# Side chains at the interface of a nanobody and a DUF3572 protein

The target was a DUF3572 domain-containing protein from a Hyphomicrobiales bacterium, and the sequence used may be just one domain of it. The binding site was a mostly helical surface, with hydrophobic side chains set among small and polar ones.

Target sequence: MKVVNRLKVPRTKSGLNFQEAETVGAAGFSFLASEPEYFSRFASITGIDLSDVAETAGTREFLGGVLEYLMNDESLLLSFCQNNNFQPASVRSAQLILSGNNSEH

The binder was a 113-residue nanobody that reached the site with all three of its CDR loops.

Starting nanobody: QVQLQESGGGLVQPGGSLRLSCAASGTTVRLPLMGWYRQAPGKERELVASIINEEYIDYAESVEGRFTISRDNVKNTLYLQMNSLKPEDTAMYYCRDFVFNSWGQGTQVTVSS

Computed backbone of the complex, before any changes:
Amino acid sequence: MKVVNRLKVPRTKSGLNFQEAETVGAAGFSFLASEPEYFSRFASITGIDLSDVAETAGTREFLGGVLEYLMNDESLLLSFCQNNNFQPASVRSAQLILSGNNSEH
Amino acid sequence: QVQLQESGGGLVQPGGSLRLSCAASGTTVRLPLMGWYRQAPGKERELVASIINEEYIDYAESVEGRFTISRDNVKNTLYLQMNSLKPEDTAMYYCRDFVFNSWGQGTQVTVSS
Repeated sequence: MKVVNRLKVPRTKSGLNFQEAETVGAAGFSFLASEPEYFSRFASITGIDLSDVAETAGTREFLGGVLEYLMNDESLLLSFCQNNNFQPASVRSAQLILSGNNSEH
Repeated sequence: QVQLQESGGGLVQPGGSLRLSCAASGTTVRLPLMGWYRQAPGKERELVASIINEEYIDYAESVEGRFTISRDNVKNTLYLQMNSLKPEDTAMYYCRDFVFNSWGQGTQVTVSS
């Protein structure tokens, strides 16, 4: 059975807008930061110095990197999606928008 | 669109204390990284303290040991407890959300003998 959102605009029509992608990215960052082990591992694997996070966290590159990291760990991605009521496809769409792979402006 | 509202500023004597608050609205997402900036007349705006969720905290050297940043995720509120205030702490204090790059309008702190 297909579940249709009550929103007037179909969610699959053209993907997320940039603001929606930023929201998914921010939720991803908050999810990683919710446990010291999650955030510490993220920082270690991506090479981000924790003292520099404040300078970079407002960038598309950082938020896109957060989502890319989540997408490379299926168990973590599913936990994130369940906790935040996202679909994995929406996370991929958000990551593409934030990384600048969006063919539309 | 995130909206931030600071409060708690005022006039205080050297050695006194103030507690600043910053209420966030206009979002359902917990803001993972927030901070306090300050700007004294004729000076550039400078970062005072930042916090990731409730755990990863960074302070400017000039306030370390005197100021404490904290937050209440239930209320979606950011705090700055300022103790042992000095005249050089006099500034307009701003709350910032780093992810959406939102700023509050500021709250004035004046430390005067």

Residues are numbered sequentially along each chain, with no antibody numbering scheme. All structures were models, and every binding outcome was predicted from them rather than measured. Each candidate was built from the best design so far, called the parent, and compared with it.

## CDR2 and CDR3 along the helices

The first candidate combined E55T in CDR2 with F98W in CDR3, and its predicted hold on the target was looser. Binder Glu55 had only grazed the target's Pro36, and threonine found no lasting partner. Phe98 had rested on target Ala54, with a backbone hydrogen bond to Gly58. Tryptophan reached target Ala54 and Ala57 and hydrogen-bonded to the Ala54 backbone, but the Gly58 bond was gone. Binder Arg30 also lost its bond to target Ser30, and binder Leu33 left target Val53 and Ala54. The larger ring may have unseated CDR1, though neither substitution was tested alone.

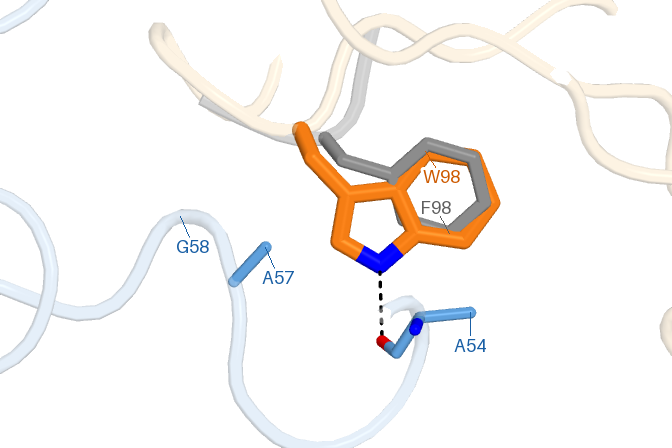
F98W beside target Ala54, Ala57 and Gly58, with the old side chain in gray, the new one in orange and target residues in blue. Here and below, any dashes link polar atoms that lie close in one sampled model; the discussion ignores those that don't recur across predictions.

For the N53R variant, predicted binding deteriorated sharply. In CDR2, Asn53 had hydrogen-bonded to the backbone of target Ser30 and Ala33. With arginine, the binder could not be placed reliably. A short, neutral amide probably suited this close approach better than a long, charged chain.

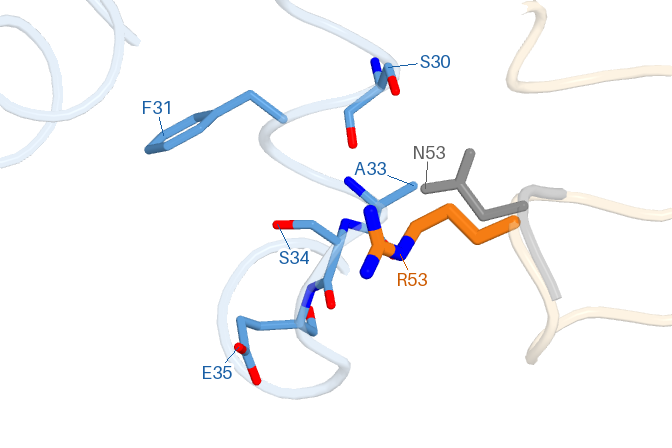
N53R laid onto the parent's pose, near target Ser30, Ala33 and Ser34.

Judged against the parent, Y56V in CDR2 with F100Y in CDR3 diminished predicted binding. Valine lost Tyr56's contacts with target Phe39 and Leu50, perhaps for lack of reach. Phe100 had lain across target Glu22, Thr23 and Ala26, whereas tyrosine kept only Ala26. The binder moved: its Pro32 traded target Phe29 for Ala33, its Leu33 left target Val53, and its Arg30 lost the bond to Ser30.

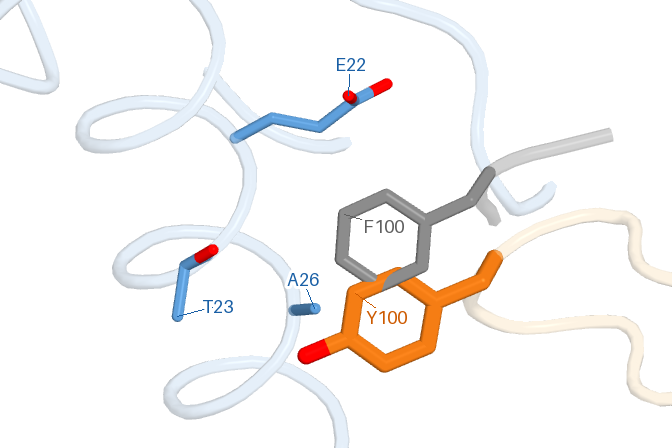
F100Y beside target Glu22, Thr23 and Ala26.

The binder bearing F100Y alone was predicted to underperform the parent badly, and its position became uncertain. The added hydroxyl may have been hard to accommodate where the ring met the target's helix. The contacts did not explain why this fared worse than the pair with Y56V.

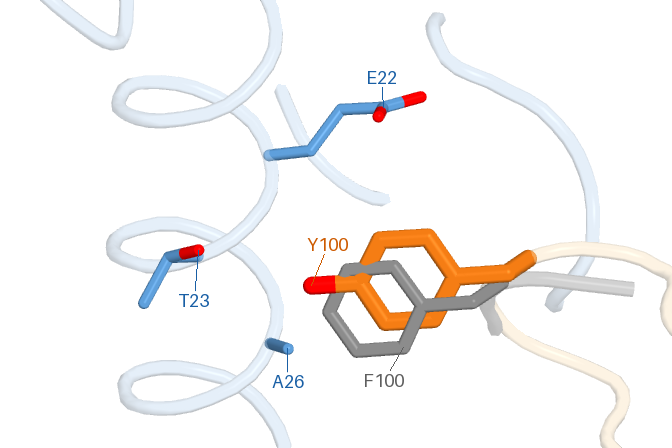
The single substitution F100Y near target Glu22, Thr23 and Ala26.

## Around target Phe39, Ala54 and Ala26

Modeling E55R with Y56F suggested roughly unchanged binding, so the parent stayed. Arginine leaned on target Pro36, which glutamate had only brushed. Phenylalanine kept target Phe39 and exchanged Leu50 for Pro36. In this pairing at least, the tyrosine hydroxyl and the negative charge at binder position 55 seemed dispensable.

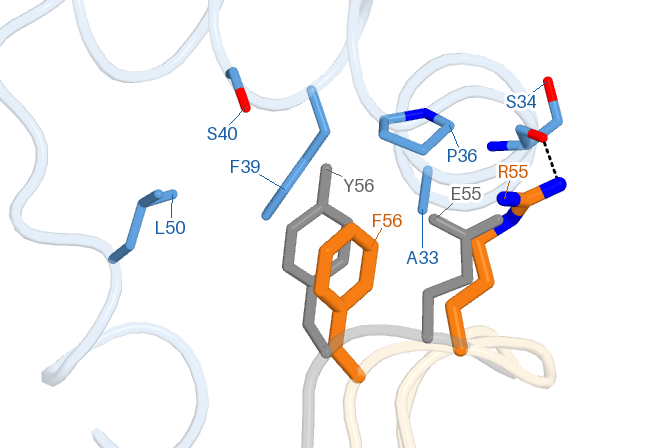
Y56F and E55R near target Pro36, Phe39 and Leu50.

Next came F98D, which lowered predicted affinity steeply. The ring that had covered target Ala54 became a small carboxylate, and no dependable complex emerged. Aspartate can make the same backbone hydrogen bonds as phenylalanine, so the likelier problem was lost nonpolar contact, or a charge against an alanine.

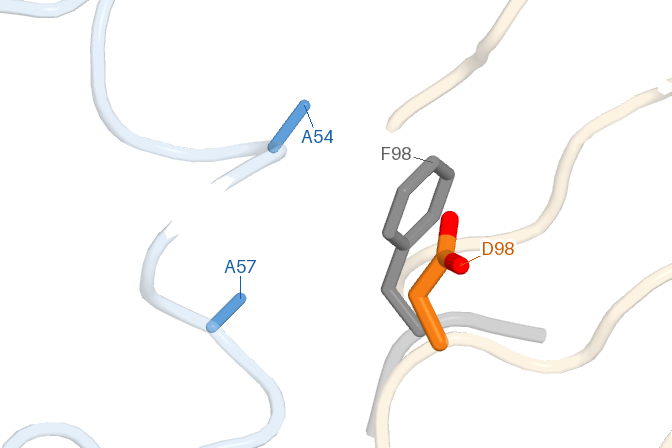
F98D beside target Ala54 and Ala57.

With Y56R, the modeled grip was looser. Tyrosine had sat against target Phe39 and Leu50, while arginine only skimmed Leu50 and Ser51. The binder settled differently, separating its Arg30 from target Ser30, its Pro32 from Phe29 and its Ile52 from Phe39. Length apparently could not replace an aromatic face on this hydrophobic patch.

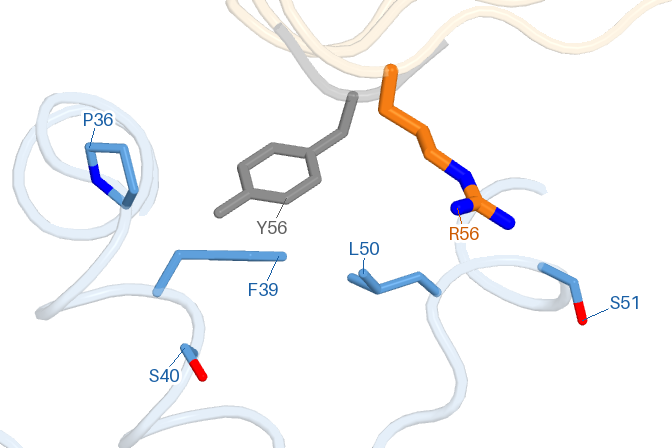
Y56R near target Phe39, Leu50 and Ser51.

For V99Y in CDR3, predicted binding fell off dramatically. Valine had nestled among target Ala26, Phe29 and Leu63, and the tyrosine variant had no convincing placement. The hollow was probably too small for a ring.

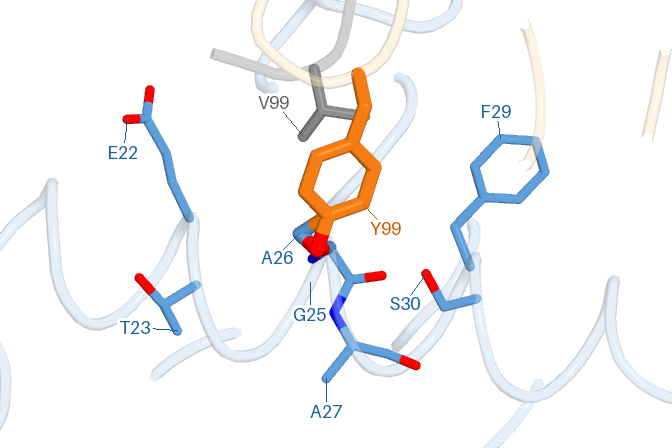
V99Y near target Ala26, Phe29 and Ser30.

## The surface around target Phe29

Compared with the parent, P32V in CDR1 with I52L in CDR2 improved predicted binding, and this candidate became the new parent. Pro32 had touched target Ala26, Phe29 and Ser30; valine kept the latter two and reached Ala33. Leucine retained Ile52's contacts with target Phe29 and Phe39 but gave up Val53, and binder Arg30 lost its hydrogen bond. Both replacements were nonpolar and may have fitted better, but this pair could not show which mattered.

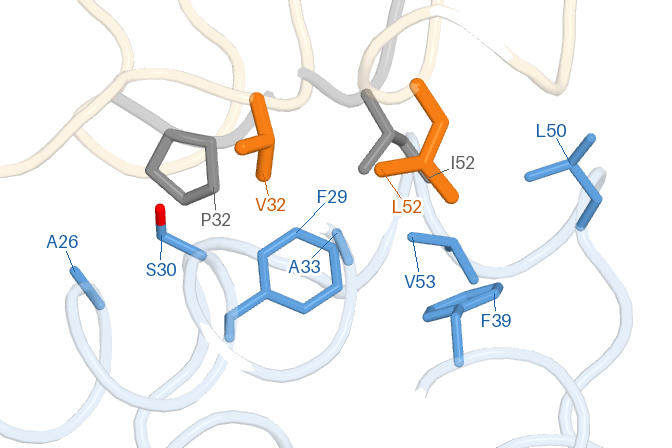
I52L and P32V near target Phe29, Ser30, Ala33 and Phe39.

The binder carrying L33K in CDR1 and Y56A was predicted to fall far short of its new parent. Leu33 had lain against target Phe29 and Val53, and Tyr56 against Leu50. With a charge at one hydrophobic contact and the ring stripped from another, the model found no trustworthy arrangement. Either could have been responsible.

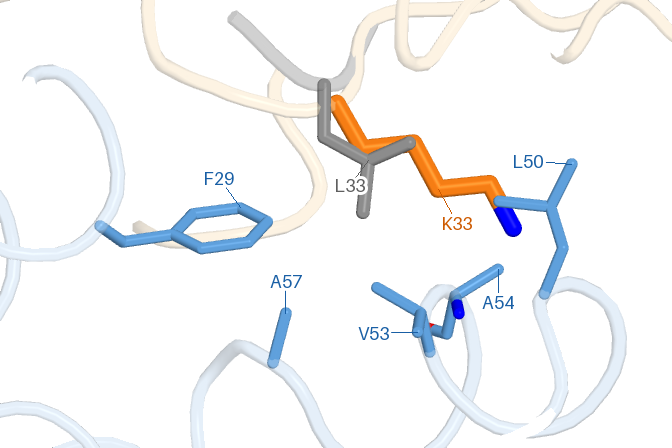
L33K laid onto the parent's pose, near target Phe29, Val53 and Ala54.

The calculation for V99I suggested essentially unchanged binding, and valine was retained. Isoleucine still met target Ala26 and Phe29, though no longer Leu63. The hollow seemed to tolerate one extra carbon without rewarding it.

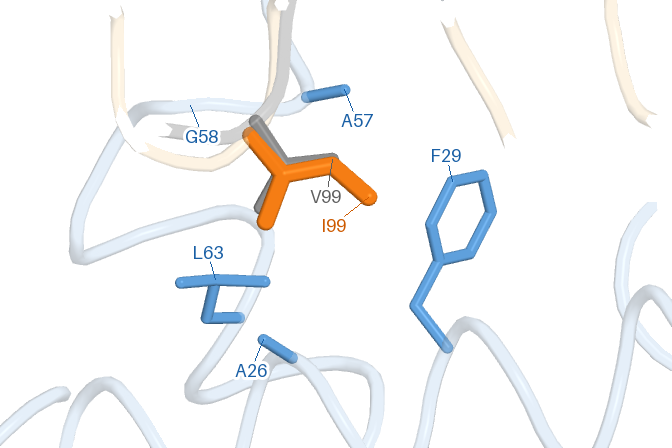
V99I near target Ala26, Phe29 and Leu63.

Then came V29W in CDR1, which lowered predicted affinity. Valine had covered target Ala26 and Ala27. Tryptophan kept Ala27 and stretched to Thr23 and Phe86, but left Ala26. Target Ala33 lost binder Val32 and Asn53 while gaining Leu52. The bulky ring may have reached its new partners at the expense of the neighboring fit.

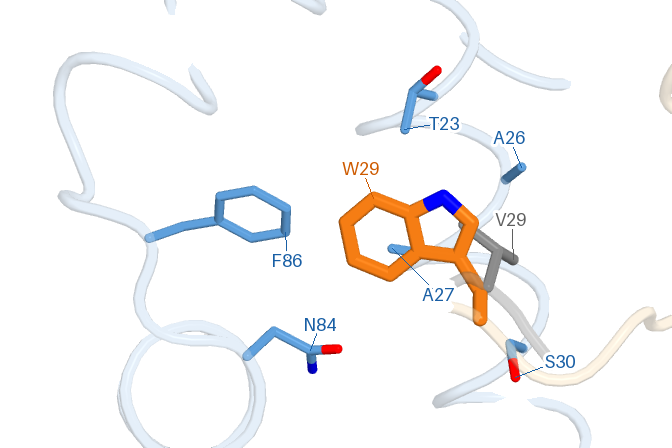
V29W near target Thr23, Ala27 and Phe86.

With L52P, the predicted hold was much looser. Leucine had bridged target Phe29 and Phe39, and the proline variant could not be positioned with any certainty. Proline has less reach and restricts the backbone, so it may have both uncovered those rings and distorted CDR2.

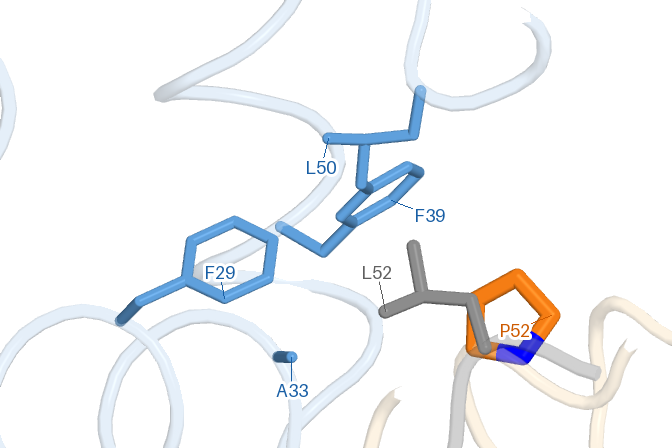
L52P near target Phe29 and Phe39.

For L33K on its own, predicted binding deteriorated severely, again without a reliable complex. Lysine was thus sufficient for a large loss even with Tyr56 intact. The nonpolar surface of target Phe29 and Val53, where leucine had rested, presumably offered nothing to offset a buried charge.

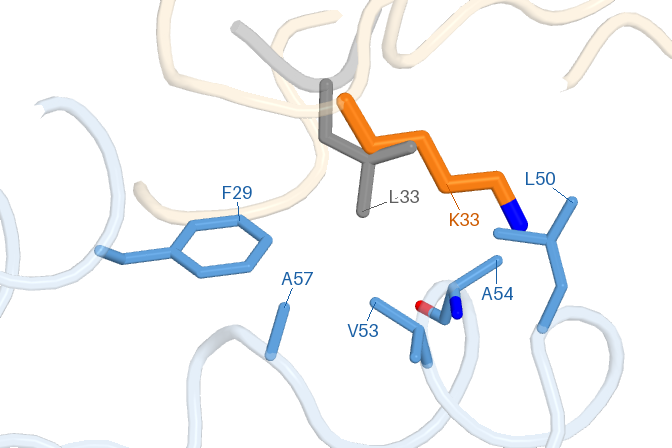
The single substitution L33K laid onto the parent's pose, near target Phe29 and Val53.

## The stretch from target Ser30 to Pro36

Against the parent, R30Y in CDR1 made no appreciable difference to predicted binding and was not kept. Arginine had been making only glancing contact with target Ser30 and Ser34, while tyrosine lay on Thr23, Ala26 and Ala27. However, binder Val29 lost target Ala26, and target Ala33 exchanged binder Val32 and Asn53 for Leu52. Gains and losses may have canceled.

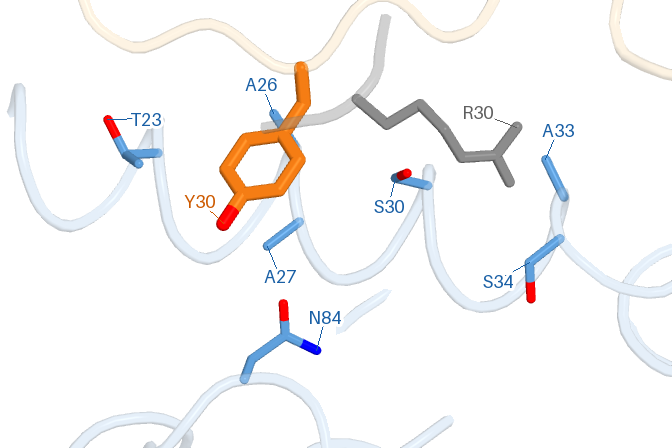
R30Y near target Thr23, Ala26, Ala27 and Ser30.

The binder bearing L52M and N53F was predicted to do far worse than the parent, and its placement was unresolved. Methionine replaced the branched side chain between target Phe29 and Phe39, while phenylalanine removed the amide bonded to the target's Ala33 backbone. Trouble at position 53 would agree with N53R, but methionine's share remained unknown.

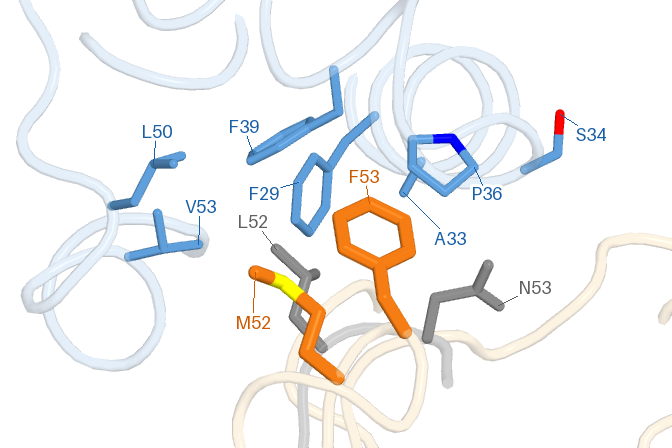
N53F and L52M near target Phe29, Ala33, Pro36 and Phe39.

Modeling V32P suggested better binding, and this candidate became the parent. The restored proline kept valine's contacts with target Phe29 and Ser30 but not Ala33. That alanine now met binder Leu52 and no longer nestled against binder Asn53. Proline may have steadied CDR1, and its return pointed to I52L as the useful half of the earlier pair.

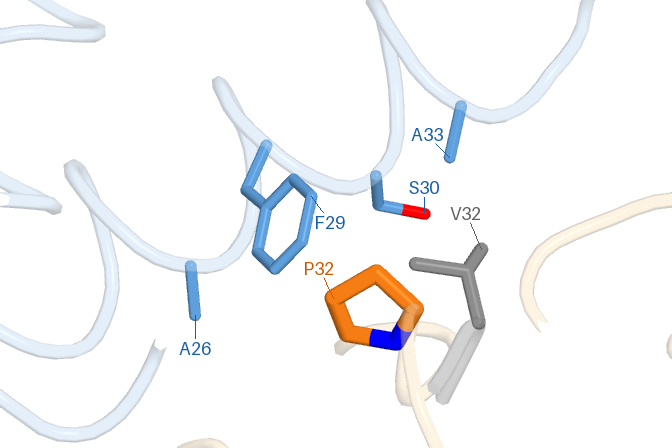
V32P near target Phe29, Ser30 and Ala33.

Next was E54N in CDR2, which greatly lowered predicted affinity. Glutamate had rested on target Pro36, whereas asparagine made no persistent contact. Binder Tyr56 also lost target Phe39, although binder Asn53 regained its packing against Ala33. Glutamate's longer chain may have helped seat the loop, but these modest changes did not fully explain so large a loss.

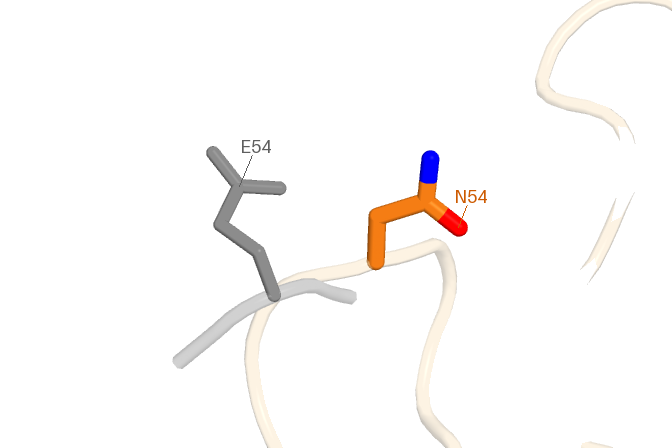
E54N with the parent laid onto the new pose, and no target residue close enough to draw.

With N53D, the predicted hold was looser. Asparagine had hydrogen-bonded to the backbone of target Ala33 and touched Pro36, while aspartate merely sat against Ala33. The two are similar in shape, but aspartate cannot donate a hydrogen bond to a backbone carbonyl. Neither could phenylalanine, and arginine was probably too long to do so here.

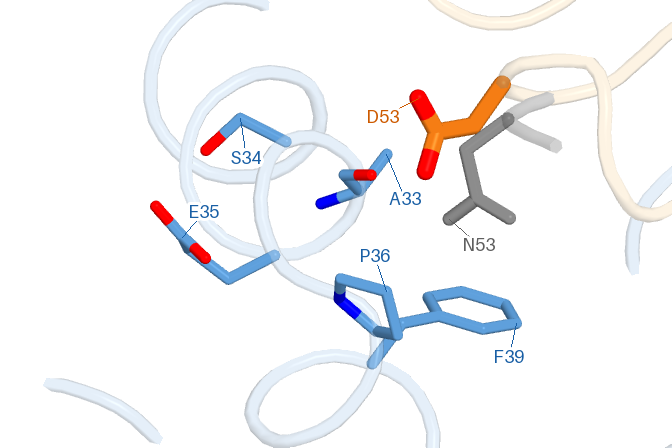
N53D near target Ala33, Glu35 and Pro36.

## The whole interface

The best design overall was the parent produced by V32P. With that proline restored, it differed from the start only by I52L, yet it was predicted to bind far better, with a confidently modeled interface. Leu52 touched target Phe29, Ala33 and Phe39, where isoleucine had touched Phe29, Phe39 and Val53. Moving the side chain's branch point outward by one carbon apparently improved the fit.

Final nanobody: QVQLQESGGGLVQPGGSLRLSCAASGTTVRLPLMGWYRQAPGKERELVASILNEEYIDYAESVEGRFTISRDNVKNTLYLQMNSLKPEDTAMYYCRDFVFNSWGQGTQVTVSS

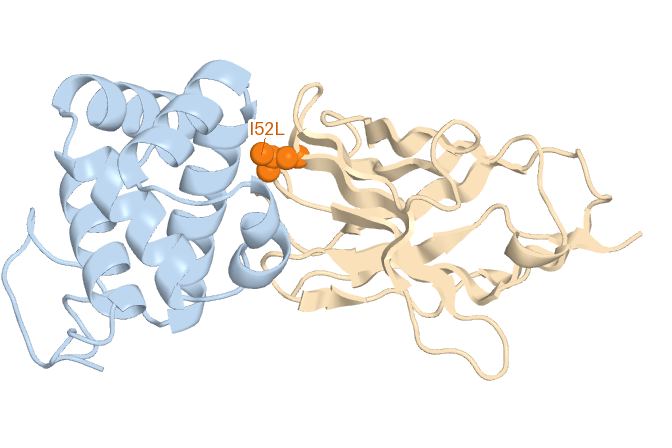
The final complex, with the target in pale blue, the binder in pale orange and the side chain that differs from the start as orange spheres.

The predictions favored a closely fitted nonpolar center around target Phe29, supplied by binder Pro32, Leu33, Leu52 and valine or isoleucine at 99. Aromatic rings flanked it: binder Tyr56 on target Phe39 and Leu50, Phe98 on Ala54, and Phe100 on Glu22 and Ala26. Compact Val29 suited the target's Ala26 and Ala27. In CDR2, the models preferred Asn53 as a short hydrogen-bond donor to the target's Ala33 backbone, and Glu54 against its Pro36.

Binder position 30 looked more permissive, since tyrosine could stand in for arginine, and Arg55 with Phe56 was tolerated as a pair. The predictions argued against introducing charge at binder positions 33, 53, 56 or 98, large rings at 29 or 99, proline at 52, asparagine at 54 and a hydroxyl on the ring at 100. On this surface, they favored refining the shape of an existing hydrophobic contact over adding bulk.